The target was a barnase inhibitor from Pseudonocardiaceae.

Target sequence: MSEAKKSEVDKAFARGAHPHPIDRGRTLDMASTLDAIAEALSFPDYFGKNLDALYDCLTDLSWLPPGEHVLIWSGSSVLKDRDPKAYLAVRSVLSDAQRALGPSGDRTDSRRLTVVLPD

Starting minibinder: SEPRAYRETLALAARYYSMIRDQLEKGAGRGGFDRAVEEFKKQFLAIAKKNGLSEKKTEQYLAYYVRIFRLLAERFLD

Modelled complex:
Amino acid sequence: MSEAKKSEVDKAFARGAHPHPIDRGRTLDMASTLDAIAEALSFPDYFGKNLDALYDCLTDLSWLPPGEHVLIWSGSSVLKDRDPKAYLAVRSVLSDAQRALGPSGDRTDSRRLTVVLPD
Amino acid sequence: SEPRAYRETLALAARYYSMIRDQLEKGAGRGGFDRAVEEFKKQFLAIAKKNGLSEKKTEQYLAYYVRIFRLLAERFLD
Repeated sequence: MSEAKKSEVDKAFARGAHPHPIDRGRTLDMASTLDAIAEALSFPDYFGKNLDALYDCLTDLSWLPPGEHVLIWSGSSVLKDRDPKAYLAVRSVLSDAQRALGPSGDRTDSRRLTVVLPD
Repeated sequence: SEPRAYRETLALAARYYSMIRDQLEKGAGRGGFDRAVEEFKKQFLAIAKKNGLSEKKTEQYLAYYVRIFRLLAERFLD
């Protein structure tokens, strides 16, 4: 686990959030990136492995404990360099999902998503 | 209660993450790592049972935390 990834895990635990680091070297194309995110966030078996399915799972998170969930994608530049269209598409979905769950009024049993891209 | 289970298991995971990292940095091997994970699992399951967490949630949340420990260890044990 990279030093930046370890720092983000520590920060999440310190604020009572749930860290979800992506496996190193797994984000090489669209398919592997979707799989890596699904594994990091423990997506259920019905995950359809496309961007619409990604958004639906990211805004659900009901299989995880309530509270803040921090997706930590260190090394995202690997995908950016290899497949910039896939990178932008995935980044857009992550941003949309974070916004959809962020500052909602339902804090007591809700899930929130925070996406962190350490270098 | 389930909220208590969530809070207590997260606190336990944070403590074990720090302890496992410290042990690995000091040269602990696979055996030491496996023992620490087994100790975590025992305490996790006790918290889950005490607070009435369903078997399915218990399995899902335990797997989630163990994955974090495995990722931490992969730099040291490969």

All structures and outcomes described here were computed, and none was measured.

## Candidate 1: Tyr61Phe

Tyr61, on the binder's third helix, rested against target Leu64 and Pro65. With the starting design as the baseline, Tyr61Phe left predicted affinity about level. Phenylalanine kept both contacts, suggesting that the hydroxyl added little here. The swap was not kept.

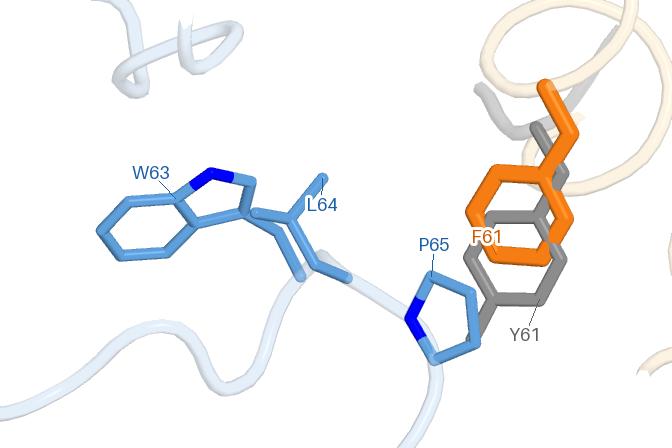
Tyr61Phe, with the old side chain in gray, the new one in orange, and target Trp63, Leu64 and Pro65 in blue. Dashes in these pictures mark polar contacts in a single prediction; a bond that most other predictions lack is treated as absent in the text.

## Candidate 2: Arg75Val

Arg75, also on the third helix, lay near another positive charge, target Lys6. Swapping in valine left an about equally good predicted binder. Valine made no lasting contact with the target, so removing this possible repulsion apparently gained little. The starting design stayed.

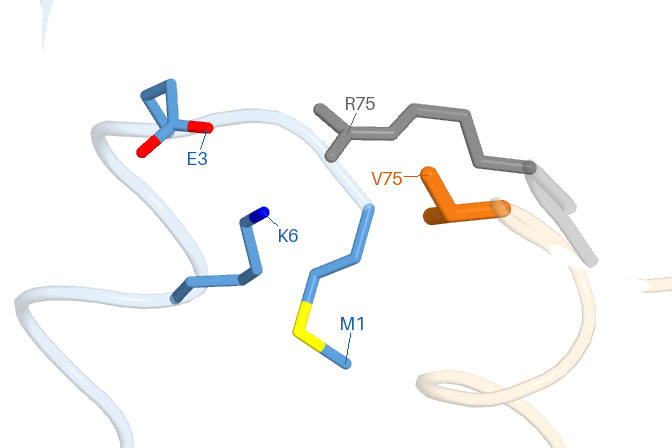
Arg75Val near target Met1, Glu3 and Lys6.

## Candidate 3: Ala14Leu/Tyr65Lys/Arg75Lys

Binder Ala14, on the first helix, touched target Phe13. On the third, Tyr65 grazed target His18 and Arg75 faced target Lys6. After the three swaps, the complex was predicted to form about as readily, and none was kept.

Leu14 still touched target Phe13, Lys65 hydrogen-bonded to target His18, and Lys75 preserved the like-charge pairing. Binder Arg67 also gained a salt bridge to target Glu39, but the added polar contacts brought no evident net benefit.

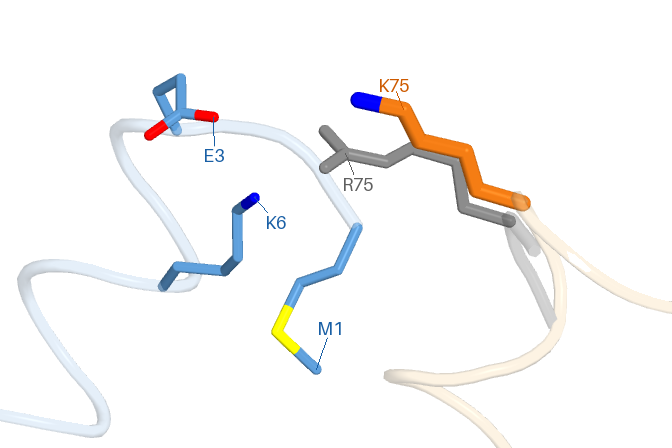
Arg75Lys near target Met1, Glu3 and Lys6.

## Candidate 4: Arg67His

From the third helix, Arg67 hydrogen-bonded to the backbone of target Pro21 and leaned on target Glu39 and Ala40. Relative to the starting design, Arg67His raised predicted affinity and was carried forward.

His67 retained only the contact with Glu39, so the contacts do not explain the gain. One possibility is that a shorter, less flexible side chain was easier to accommodate.

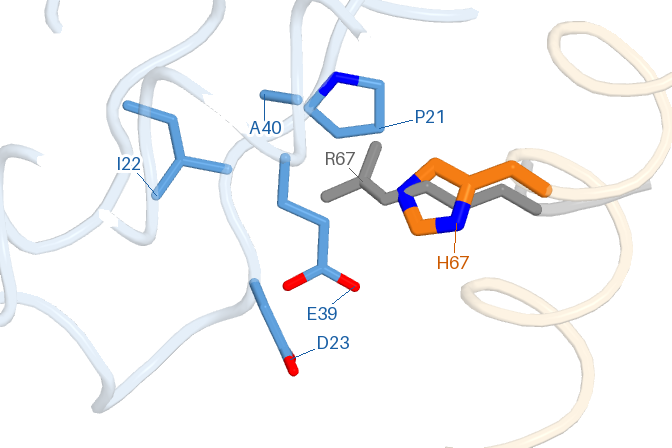
Arg67His beside target Pro21, Asp23, Glu39 and Ala40.

## Candidate 5: Arg21His

Arg21, on the first helix, formed a salt bridge with target Asp10 and lay against the like-charged target Lys6. Swapping in histidine gave a predicted binder about as good as the best design so far, which stayed.

His21 still packed against Lys6. Losing an attraction and a repulsion together may have roughly canceled out.

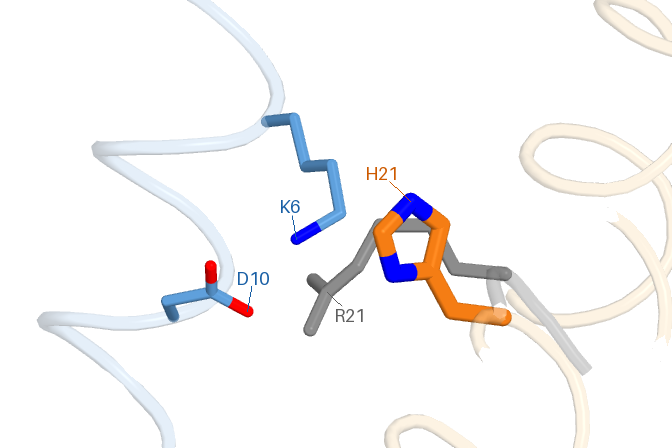
Arg21His beside target Lys6 and Asp10.

## Candidate 6: Arg21Val

The same arginine, in contact with target Lys6 and Asp10, became valine. Upon Arg21Val, the complex was predicted to form less readily, and the swap was dropped.

Valine lost the salt bridge and hardly reached Lys6. Since histidine had lost that bridge without penalty, the likelier cause was poorer packing by the short, branched side chain, which also suits helices less well.

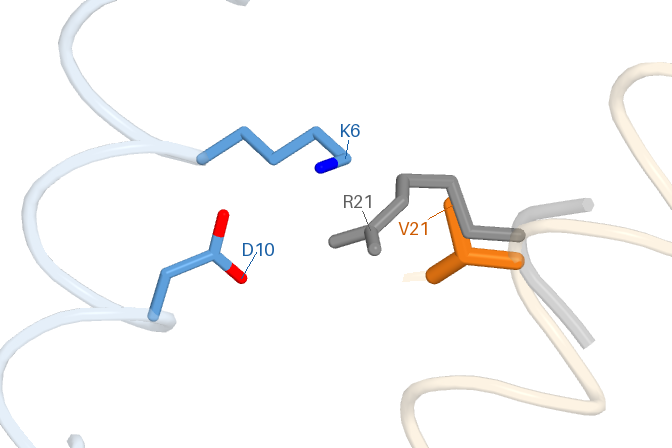
Arg21Val beside target Lys6 and Asp10.

## Candidate 7: Ala13Val/Tyr17Glu/Tyr64Gln

On the first helix, Ala13 touched target Phe13, and Tyr17 covered target Val9 and Phe13. On the third, Tyr64 met target His18 and His20 and hydrogen-bonded to the backbone of target Pro19. Against the best design so far, these swaps sharply lowered predicted affinity and were discarded.

The binder shifted on the target. Val13 had no stable partner, Glu17 only grazed target Phe13, and Gln64 moved to target Ser42, Leu64 and Pro65. Lost hydrophobic packing around Phe13 was a plausible cause, though this candidate could not separate the three swaps.

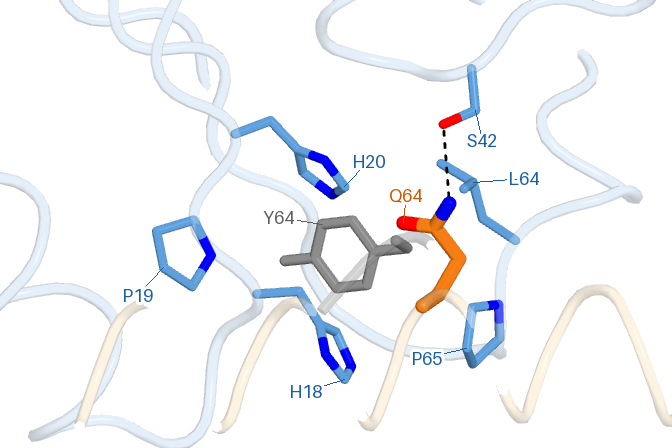
Tyr64Gln among target His18, Pro19, His20, Ser42, Leu64 and Pro65.

## Candidate 8: Leu10Pro

Leu10, within the first helix, lay across target Phe13, Gly16, Ala17 and His18. Swapping in proline left a far weaker predicted binder, so leucine stayed.

Of those partners, Pro10 kept only His18. Proline lacks the backbone amide hydrogen that a helix uses for bonding, so it probably disturbed the helix as well as removing contacts.

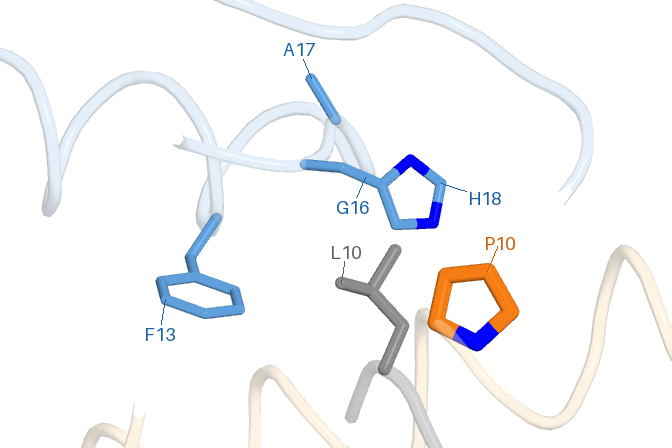
Leu10Pro against target Phe13, Gly16, Ala17 and His18.

## Candidate 9: Leu10Ser

Serine replaced the same leucine over target Phe13 and Gly16 to His18. Upon Leu10Ser, the complex was predicted to form about as readily, and the best design so far was unchanged.

Ser10 merely brushed target Gly16 and His18. Much of the leucine's packing thus seemed dispensable, which pointed to the backbone as the source of proline's penalty.

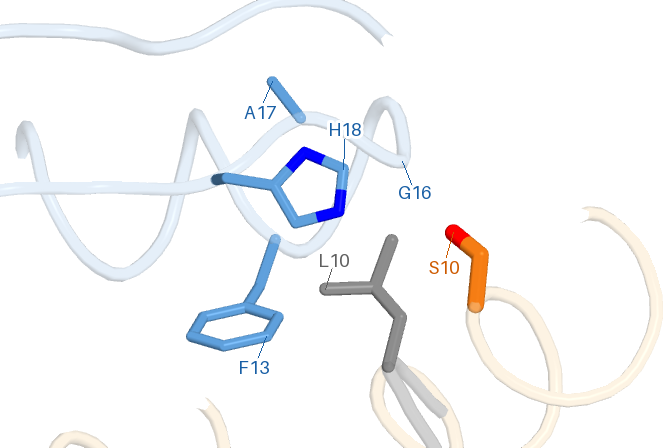
Leu10Ser against target Phe13, Gly16, Ala17 and His18.

## Candidate 10: Tyr61Leu/Tyr64Leu/Arg75Asp

Binder Tyr61 touched target Leu64 and Pro65, Tyr64 engaged target His18 to His20, and Arg75 skimmed target Glu3 and Lys6. Compared with the best design so far, the swaps kept predicted affinity near baseline and were not adopted.

The smaller leucines held less: Leu61 kept target Pro65, and binder Leu64 kept target His20. Asp75 formed salt bridges with target Lys6 and Arg24 and a hydrogen bond to the backbone of target Met1. Gains may have offset losses, or neither mattered much.

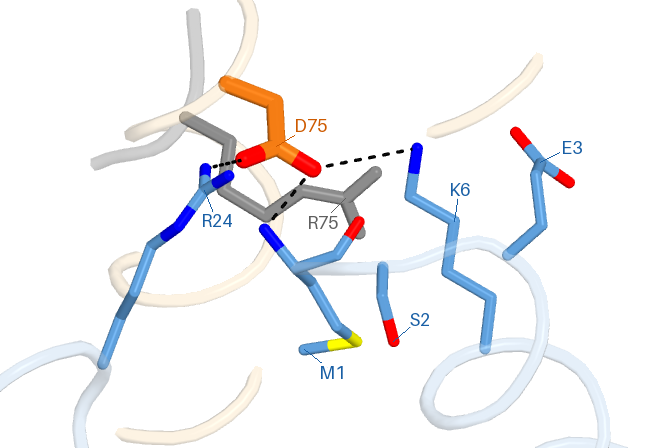
Arg75Asp among target Met1, Glu3, Lys6 and Arg24.

## Candidate 11: Arg21Trp/Gln60Tyr/Leu72Gln

Binder Arg21 contacted target Lys6 and Asp10. On the third helix, Gln60 just reached target Trp63, and Leu72 had no consistent partner. Swapping in all three left an about equally good predicted binder, and none was retained.

Tyr60 settled against target Trp63, and Gln72 brushed target Met1. Trp21 lost the salt bridge but still lay against target Lys6, consistent with packing being what position 21 needed.

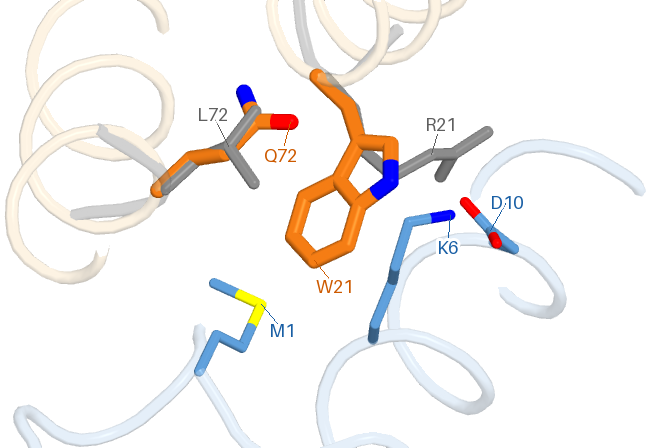
Arg21Trp/Leu72Gln with target Met1, Lys6 and Asp10.

## Candidate 12: Tyr6Ile/Tyr17Gln/Gln60Trp

Tyr6, early in the first helix, touched target Pro66, while Tyr17 covered target Val9 and Phe13, and Gln60 grazed target Trp63. After these swaps, the complex was predicted to form much less readily, and they were dropped.

The binder moved, although Ile6 kept target Pro66 and Trp60 packed against target Trp63. Gln17 held target Phe13 but lost Val9. As in candidate 7, removing Tyr17 was a suspect, but the accompanying swaps left that uncertain.

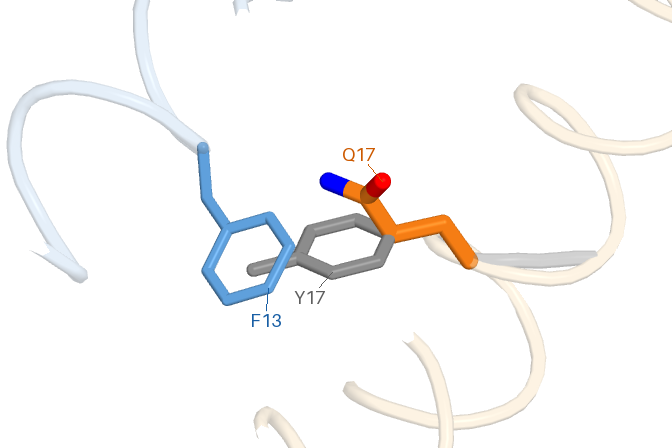
Tyr17Gln beside target Phe13, with the old binder laid onto the new pose.

## Candidate 13: Glu74Arg

Glu74, late in the third helix, sat close to another acid, target Asp23. With the best design so far as the baseline, Glu74Arg raised predicted affinity and was carried forward alongside Arg67His.

Arg74 formed a salt bridge with Asp23. Turning a repulsion into an attraction was the likely reason for the gain.

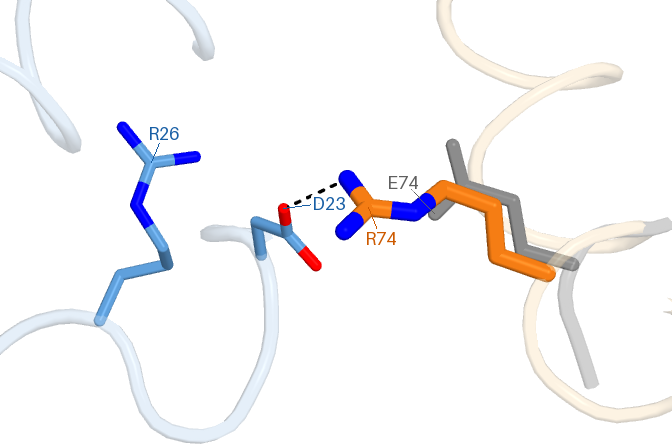
Glu74Arg near target Asp23 and Arg26.

## Candidate 14: Leu72Phe

Binder Leu72 made no persistent contact with the target. Swapping in phenylalanine left a weaker predicted binder, so leucine stayed.

Phe72 found no partner either. Elsewhere, binder Ile68 lost target Pro19, while His67 and Arg74 gained polar contacts with target Glu39. These changes do not clearly explain the result, though the larger ring may have upset the binder's own packing.

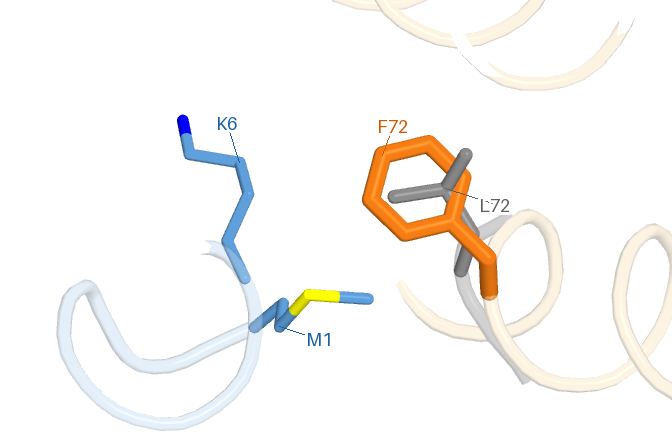
Leu72Phe with target Met1 and Lys6.

## Candidate 15: Arg75Asp

In the best design so far, Arg75 lay against the like-charged target Arg24. Upon Arg75Asp, the complex was predicted to form about as readily, and the swap was not kept.

Asp75 touched target Met1 and hydrogen-bonded to its backbone, without the salt bridges of candidate 10. Charge reversal seemed to matter less here than at position 74, perhaps because the nearby end of the target chain offered no fixed partner.

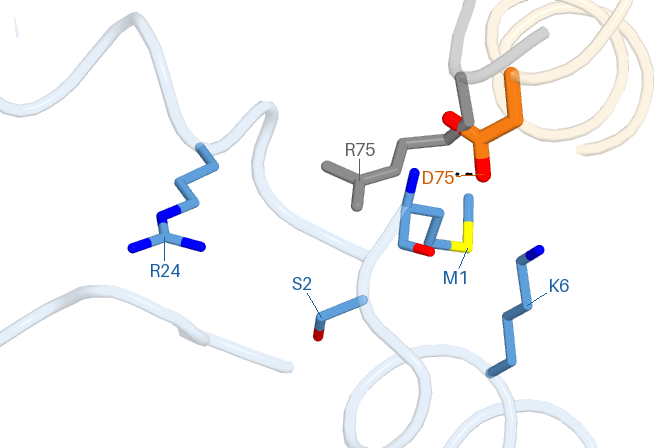
Arg75Asp near target Met1, Ser2, Lys6 and Arg24.

## Candidate 16: Ala13Lys

The methyl group of binder Ala13 rested on target Phe13. Relative to the best design so far, Ala13Lys greatly lowered predicted affinity and was discarded.

Lys13 hydrogen-bonded to target His18 and the backbone of target Gly16 and Ala17. However, the binder shifted, and its positions 10, 13 and 14 all lost target Phe13. The charged group probably suited this hydrophobic patch poorly, and the new hydrogen bonds did not appear to compensate.

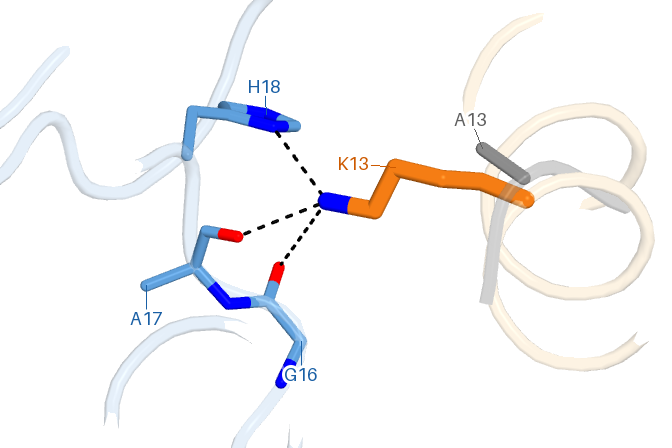
Ala13Lys beside target Gly16, Ala17 and His18, with the old binder laid onto the new pose.

## Candidate 17: Tyr17Glu

Binder Tyr17, which covered target Val9 and Phe13, was now changed alone. Swapping in glutamate left a much weaker predicted binder, so tyrosine stayed.

Glu17 still touched both residues, but it brought a negative charge close to target Asp10. That repulsion and the loss of a broad aromatic face probably both contributed. The result with neutral glutamine in candidate 12, though not isolated, also fitted a need for the ring.

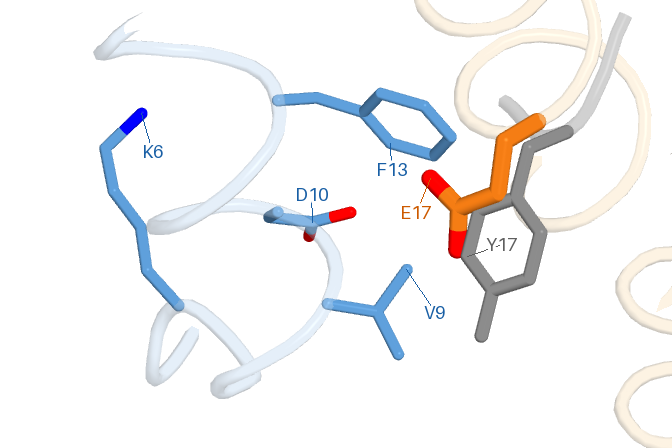
Tyr17Glu among target Lys6, Val9, Asp10 and Phe13.

## Candidate 18: Ala13Trp/Tyr64Met/Arg75Glu

Binder Ala13 touched target Phe13, Tyr64 engaged target His18 to His20 and Leu64, and Arg75 lay against target Arg24. After the three swaps, the complex was predicted to form more readily, and all were kept.

Trp13 spread across target Phe13, His18 and Pro19. Met64 gave up the tyrosine's hydrogen bond to the target Pro19 backbone and packed against target Leu64 and Pro65. Glu75 formed a salt bridge with target Lys5, though it also approached the acidic target Asp23. Broader nonpolar packing may have helped, but no single swap could be credited. That tryptophan fitted suggested lysine's trouble at position 13 had been charge more than size.

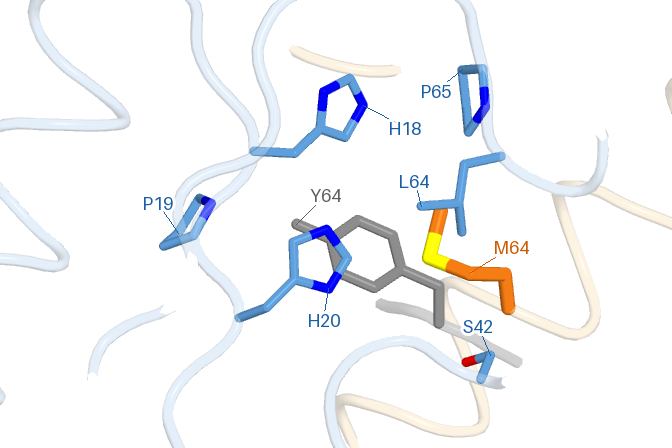
Tyr64Met among target His18, Pro19, His20, Ser42, Leu64 and Pro65.

## The best design overall

Candidate 18 ranked highest, with predicted binding far better than that of the starting design. It carried Ala13Trp/Tyr64Met/Arg67His/Glu74Arg/Arg75Glu.

Final sequence: SEPRAYRETLALWARYYSMIRDQLEKGAGRGGFDRAVEEFKKQFLAIAKKNGLSEKKTEQYLAMYVHIFRLLAREFLD

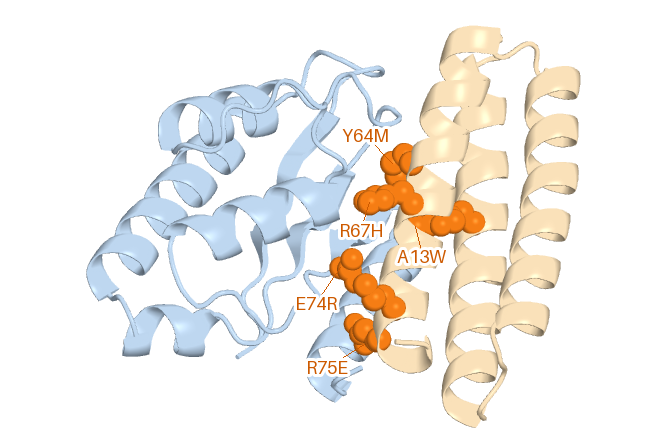
The whole final complex, with the target in pale blue, the binder in pale orange and the side chains that differ from the start as orange spheres.

## What this target wants from a binder

On the binder's first helix, the predictions favored nonpolar cover for target Val9 and Phe13. Tyr17 had the clearest support, and the best design joined it with Ala14 and a broad aromatic side chain, Trp13. Position 21 appeared to need enough reach to pack against target Lys6, with the salt bridge to target Asp10 optional.

On the third helix, the predictions favored histidine over arginine at 67, beside target Glu39, and a positive side chain at 74, facing target Asp23. Each was supported by a single swap. Positions 61 and 64 accepted several aromatic or hydrophobic side chains near target Leu64 and Pro65, while position 75 tolerated positive, negative and neutral ones.

The predictions argued most strongly against glutamate at 17, lysine at 13 and proline at 10, and also against valine at 21 and phenylalanine at 72. Overall, they favored an intact first helix with charge kept off the target's Phe13 patch, even where a charged side chain offered extra hydrogen bonds.